User: The target is a CYTH domain-containing protein from the Patescibacteria group.

Target sequence: MQTITRKFLVKSVPDLSNLSVTQYNRFYLYNANGVVVRVQSVGGKYELERKADKSELVRNEQKIEITKDEFEVLSKLTDKNILRDSYLISENAKMTLRVYHGKFEGLARAEVSFKSVEEAQNYKPLDWFENEVTNSPLAKDGELLNLSKEEFEELLNKF

Starting binder: DDDDDDDDEDDDEDDDEDEELNRLFKFLLKLLRKPIKEVINASDSGGSDDDIEEYLEQIAELIKEFPRFLRALERLRRRRRRR

Predicted starting complex, target first:
């Protein structure tokens, strides 16, 4: 069953001090012609990853664990990075809050995953979830990196 | 999982192209290890900035060329299956 996700901006971030957090630090080394190569730190693990379009609906992924030293060397190859914290808001509702830092400071995005289209359509966002951004450039890390600082700020302020 | 990319984790199980691509990607890592190790060693020992930059250029070129090579090989393998 395909996972369906709805994404919402959060401008007034609640108290997160008691929540489980995973830090992501991603560096995009190559992103062209339907192929991504990136290195990332995720919760103390380090990975080299390639994703490539196989068809219109399917992507192939190759992922290899690497050392911290290898990550640090590879990350020097680019300034295209995403730094964010991901907080688990509800495991049962598959709900996370992603708080961005660095180049994308000011973006906080809630994500809720659903088992079906019906559940997604009937979902009532929490009171502190704001504008839905599911289909905007603010919804994906790879798309954020295509924005200039001015474009990012304009999109963020539009909502 | 907190990854906000649209991944399909189930595709690798059923495709010989995926297994071969996985092996080739692991080979890329092996090619990267030597120049990466030279950067680490030079950085630890106070080695020349020119040497470090040369190894970084080798790494960057492999990162650019190998994914393109894998894409081209994937297309060539589709043609060979018809023989």

Advisor: All structures and effects on binding discussed here are computed predictions, not measurements.

User: Is the D6N+F25H variant predicted to bind the target less well than the starting design?

Advisor: Yes, it is predicted to bind less well. In the parent, binder Phe25 on the first helix rests against target Leu48, Glu49, Arg50, Gln62 and Ile64, while loop residue Asp6 only grazes target Arg59. The variant has no reliable docking position. Smaller, more polar histidine may cover that patch poorly, though the two mutations cannot be separated.

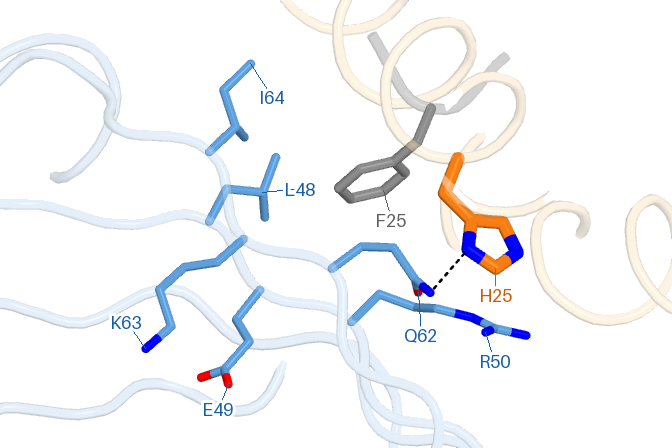
F25H beside target Leu48, Arg50, Gln62 and Ile64, with the old side chain gray, the new one orange and target residues blue. Here and below, any dashes link polar atoms that lie close in one sampled model; only those that persist from model to model count as bonds in the text.

User: Before I order D1G+I63L, does it hurt predicted binding?

Advisor: Yes, predicted binding suffers. Binder Ile63, on the second helix, lies against target Leu29, and terminal Asp1 brushes target Tyr24 and Arg98. The variant's placement is uncertain. Leucine is similarly hydrophobic but branches differently, so shape may matter, if Gly1 is not responsible.

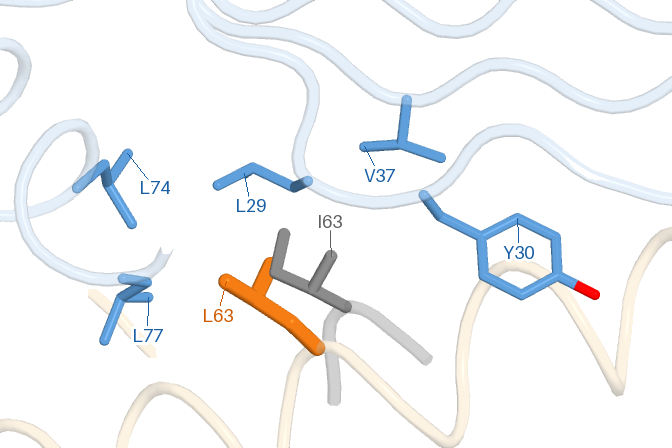
I63L near target Leu29, Tyr30 and Val37.

User: Is I36V expected to bind less well than the parent?

Advisor: Yes, weaker binding is predicted. Binder Ile36, on the first helix, nestles against Glu70, Val73 and Leu74 of a target helix. Valine is just one carbon shorter, yet the complex is no longer placed with confidence, suggesting that isoleucine's full reach matters.

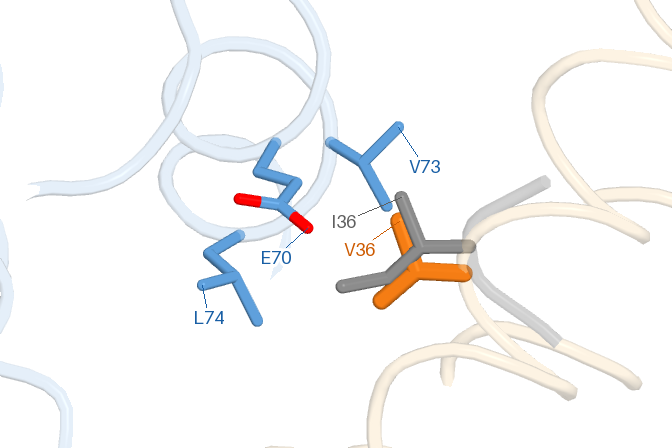
I36V with target Glu70, Val73 and Leu74.

User: If I drop L21M+I36Q from the panel, would I miss a better predicted binder?

Advisor: No, modelled binding declines. Binder Leu21, on the first helix, only skims target Asn60 and Gln62. Gln36 would bring a polar amide to target Val73 and Leu74, making it the likelier cause, but no dependable pose emerges to check this.

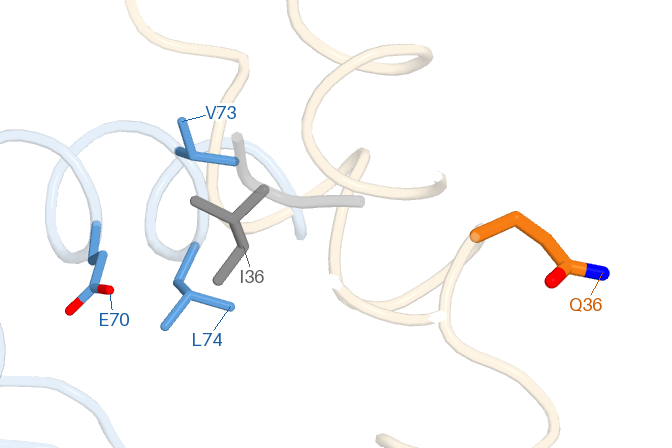
I36Q, overlaid on the parent's pose, with target Glu70, Val73 and Leu74.

User: Does I36A+R68Y tend to improve or spoil modelled binding?

Advisor: It tends to spoil predicted binding. Alanine removes most of the side chain with which binder Ile36 meets the target helix, while Arg68, on the second helix, has only slight contact with target Tyr30. Docking becomes uncertain. The loss fits the valine result, although Tyr68 may contribute.

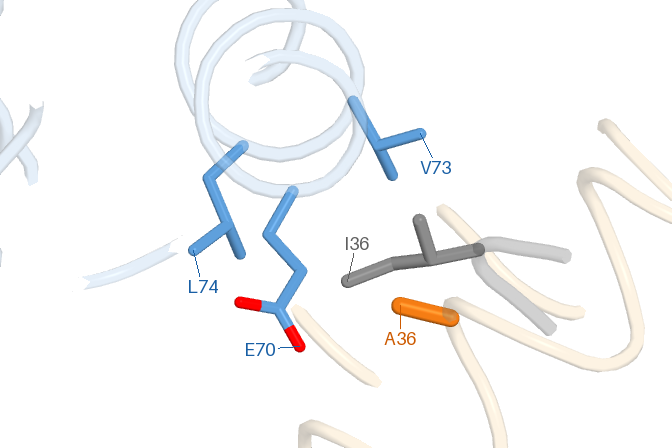
I36A facing target Glu70, Val73 and Leu74.

User: Assess whether D7K+I59F is expected to gain or lose affinity.

Advisor: It is predicted to lose affinity. Binder Ile59, on the second helix, touches target Leu77, while loop residue Asp7 has no lasting partner. The variant finds no clear binding mode. The ring may be too bulky, or the charge reversal may disfavor the loop near the target's basic residues.

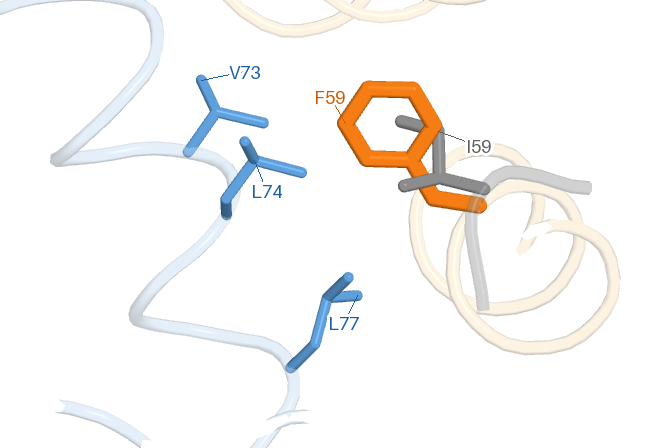
I59F near target Val73, Leu74 and Leu77.

User: Is V39L+I59E predicted to bind less well than the parent?

Advisor: Yes, less well in the predictions. Binder Val39, on the first helix, meets target Val73, and Ile59 meets target Leu77. The mutations enlarge one side chain and put a charge on the other. Either could disrupt this hydrophobic patch, and the modelled arrangement is too uncertain to say which.

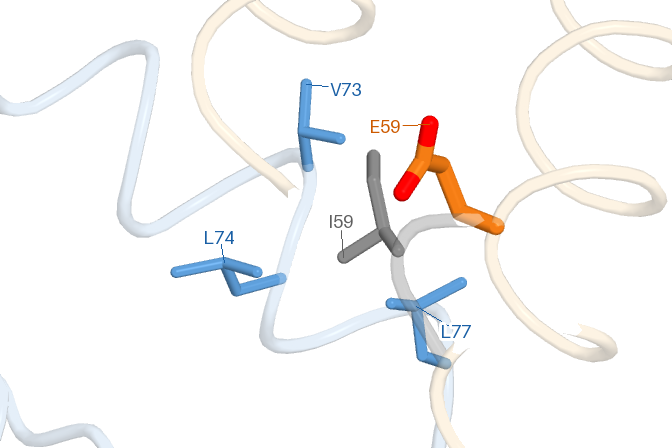
I59E beside target Val73, Leu74 and Leu77.

User: Would D5F+E9D hurt computed binding?

Advisor: No, it is predicted to help, and it becomes the parent. Both sites lie in the binder's acidic N-terminal loop. Asp5 gives up salt bridges to target Arg26, Arg38 and Lys51, and Phe5 finds no consistent partner. Glu9 has no stable contact, whereas Asp9 pairs with target Arg98, albeit near the like charge of target Glu111. The pose also shifts, so the gain may reflect a rearranged loop, and neither mutation can take sole credit.

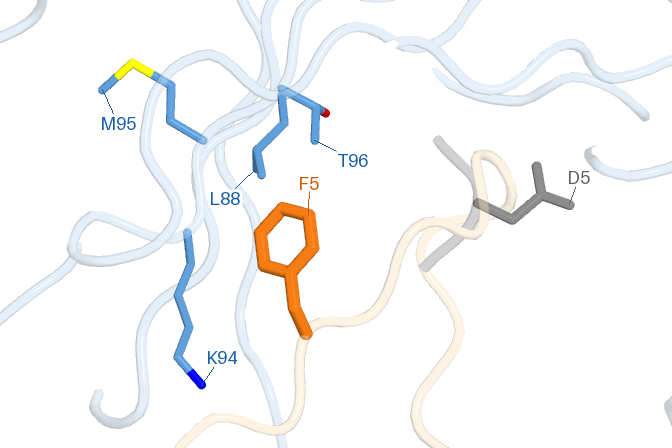
D5F near target Leu88, Lys94, Met95 and Thr96, with the old binder overlaid on the new pose.

User: Is L56W expected to bind less well than this parent?

Advisor: Yes, much weaker binding is predicted. Binder Leu56, on the second helix, sits against target Leu77. With tryptophan there, no convincing complex forms. The large indole probably crowds either the target helix or the binder's own helices.

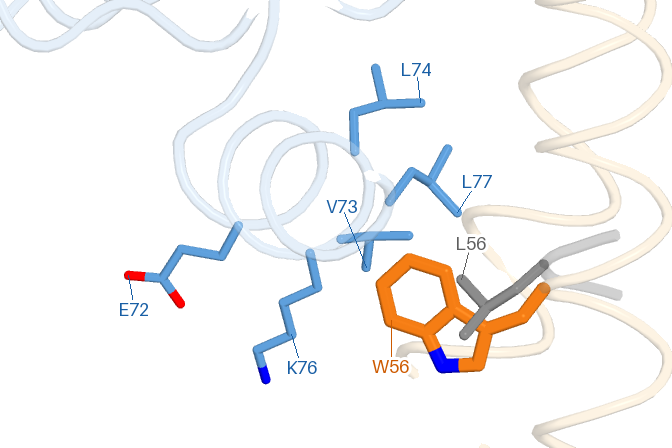
L56W near target Val73, Lys76 and Leu77.

User: I'm tempted to drop L21F+F25Y. Would I miss a better predicted binder?

Advisor: No, computed binding falls sharply. Phe21 adds bulk where the binder skims target Asn60 and Gln62, and Tyr25 adds a hydroxyl to the ring lying against target Leu48 and Ile64. The variant cannot be placed reliably. As with histidine, added polarity at position 25 may be unwelcome, but both variants carry a second mutation.

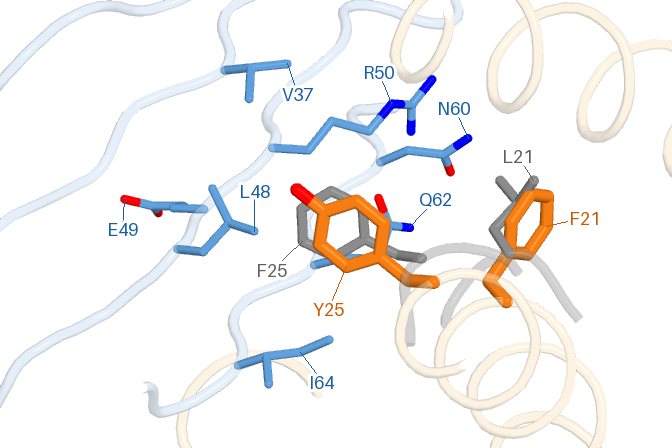
F25Y and L21F with target Leu48, Arg50, Asn60, Gln62 and Ile64.

User: Does D12E+I36T improve or spoil modelled binding?

Advisor: It spoils predicted binding badly. In this parent, binder loop residue Asp12 forms a salt bridge with target Lys51. Glutamate keeps that charge but lengthens its reach, while threonine makes position 36 shorter and more polar beside target Val73 and Leu74. Docking is unresolved, though the decline matches the other replacements of Ile36.

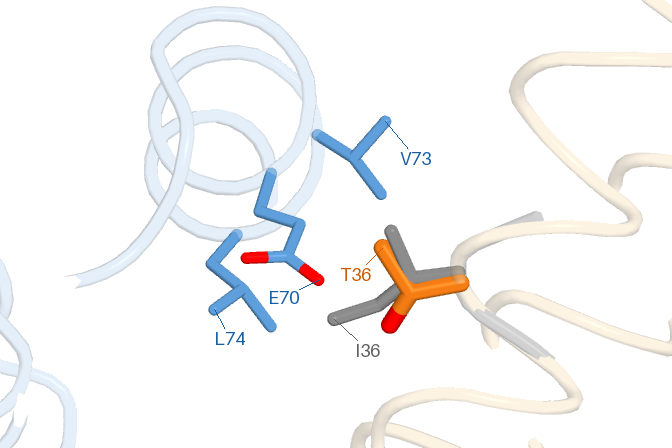
I36T with target Glu70, Val73 and Leu74.

User: Is I40E+E74R predicted to gain or lose affinity?

Advisor: It is expected to lose a great deal. Binder Ile40, on the first helix, contacts target Asp69 and Val73, and Glu74, on the second, forms a salt bridge with target Arg50. The mutations would put acid beside acid and arginine beside arginine. Repulsion at either site could explain why no trustworthy pose remains.

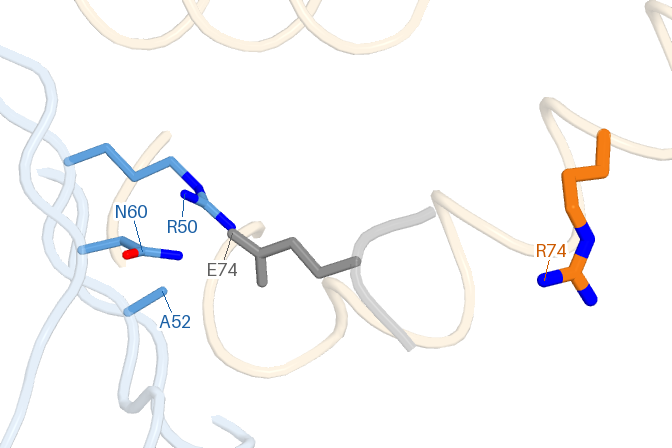
E74R, overlaid on the parent's pose, with target Arg50, Ala52 and Asn60.

User: Is L21M+I63P predicted to bind less well than the parent?

Advisor: Yes, far less well by prediction. Met21 changes a marginal contact, while Pro63 replaces the binder side chain resting on target Leu29 and removes a backbone hydrogen-bond donor within the second helix. A distorted helix is plausible, but the complex is too poorly defined to show it.

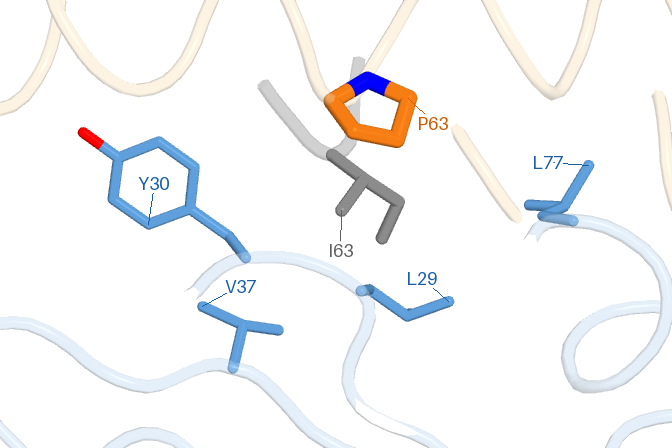
I63P near target Leu29, Tyr30 and Val37.

User: Before L28F goes on the order sheet, does it hurt predicted binding?

Advisor: No, it is predicted to help greatly, and it joins D5F+E9D in the parent. Neither leucine nor phenylalanine at this first-helix position keeps a steady hold on the target, so direct contact does not explain the gain. The pose shifts, binder Arg33 now leans against target Glu70, and binder Arg71 hydrogen-bonds to the backbone of target Asn33. The ring may help by adjusting how the binder's helices sit together.

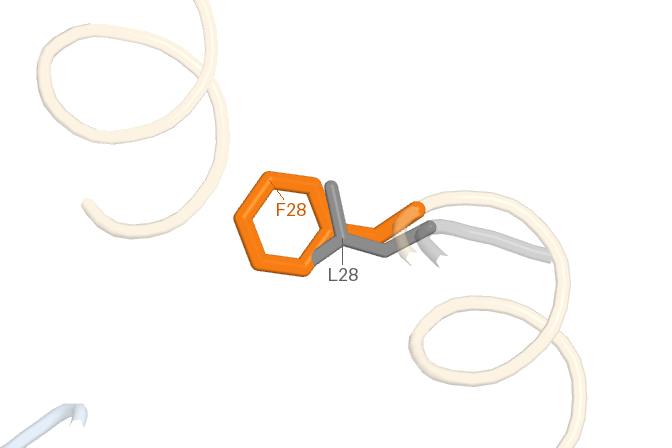
L28F, with no target residue close enough to be drawn.

User: Is F5D+D16E expected to bind less well than the parent?

Advisor: No, comparable binding is predicted, and the parent stays. The pose shifts and the restored binder Asp5 pairs with target Arg98, where Phe5 has no regular partner. Loop position 16 makes no persistent contact with either acid. Phe5 therefore looks dispensable in this setting, and a new salt bridge need not bring a net gain.

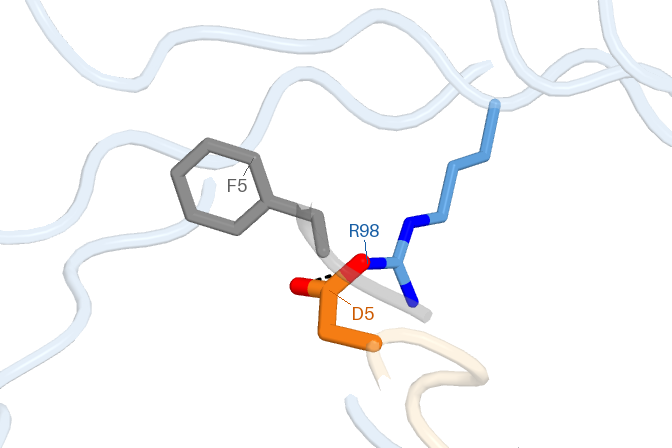
F5D with target Arg98, with the old binder overlaid on the new pose.

User: If I leave out D12L+A60R, would I miss a better predicted binder?

Advisor: Yes, it is predicted to bind better and is carried forward. Binder Asp12 now only brushes target Arg59, whereas Leu12 settles against target Leu57 and Arg59. On the second helix, Arg60 reaches target Leu77, which Ala60 does not. In the binder's loop, Asp8 and Asp9 gain salt bridges to target Arg59 and Arg109 respectively, and Asp11 meets target Thr3. Both new side chains offer more nonpolar surface, so either may contribute.

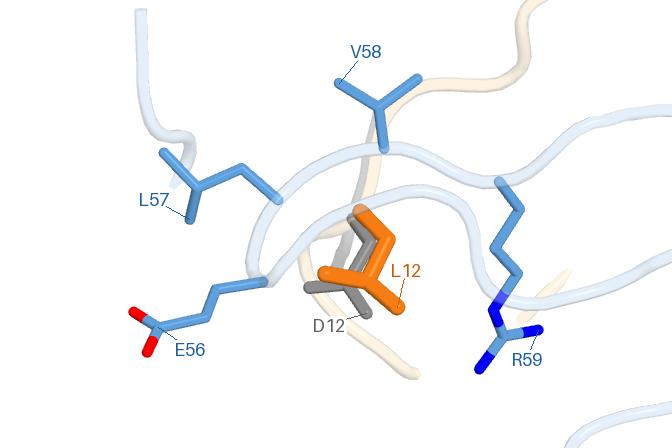
D12L beside target Glu56, Leu57, Val58 and Arg59.

User: Which design is best overall?

Advisor: The one carrying D5F+E9D+D12L+L28F+A60R. It is predicted to bind far better than the start, with a confidently modelled interface.

Final binder: DDDDFDDDDDDLEDDDEDEELNRLFKFFLKLLRKPIKEVINASDSGGSDDDIEEYLEQIRELIKEFPRFLRALERLRRRRRRR

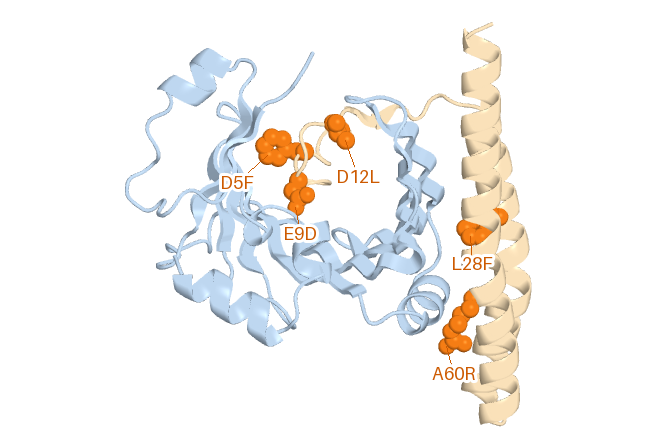
The final complex, with the target pale blue, the binder pale orange and side chains that differ from the start as orange spheres.

User: What does this target want from a binder?

Advisor: The predictions favor closely fitted hydrophobic side chains on the binder's helices. Phe25 and Leu29 cover target Leu48 and Ile64, and Phe28 also reaches Leu48 in the final model. Ile36, Val39, Ile40 and Ile59 line the target helix bearing Val73, Leu74 and Leu77, and Ile63 meets target Leu29. Around these, binder Arg33 pairs with target Glu70, binder Glu74 with target Arg50, and binder Arg71 with the target's backbone.

They also favor a largely acidic N-terminal segment, with Asp7, Asp8 and Asp9 serving target Arg38, Lys51, Arg59 and Arg109. There is room for nonpolar residues too: Phe5 ends up against target Leu88 and Thr96, and Leu12 sits just before a short binder strand that pairs with the target's backbone from Leu57 to Glu61.

The clearest things to avoid are shortening Ile36 and putting tryptophan at position 56. On evidence from paired mutations only, the predictions also disfavor polar rings at 25, acids at 40 or 59, proline at 63 and a positive charge at 74.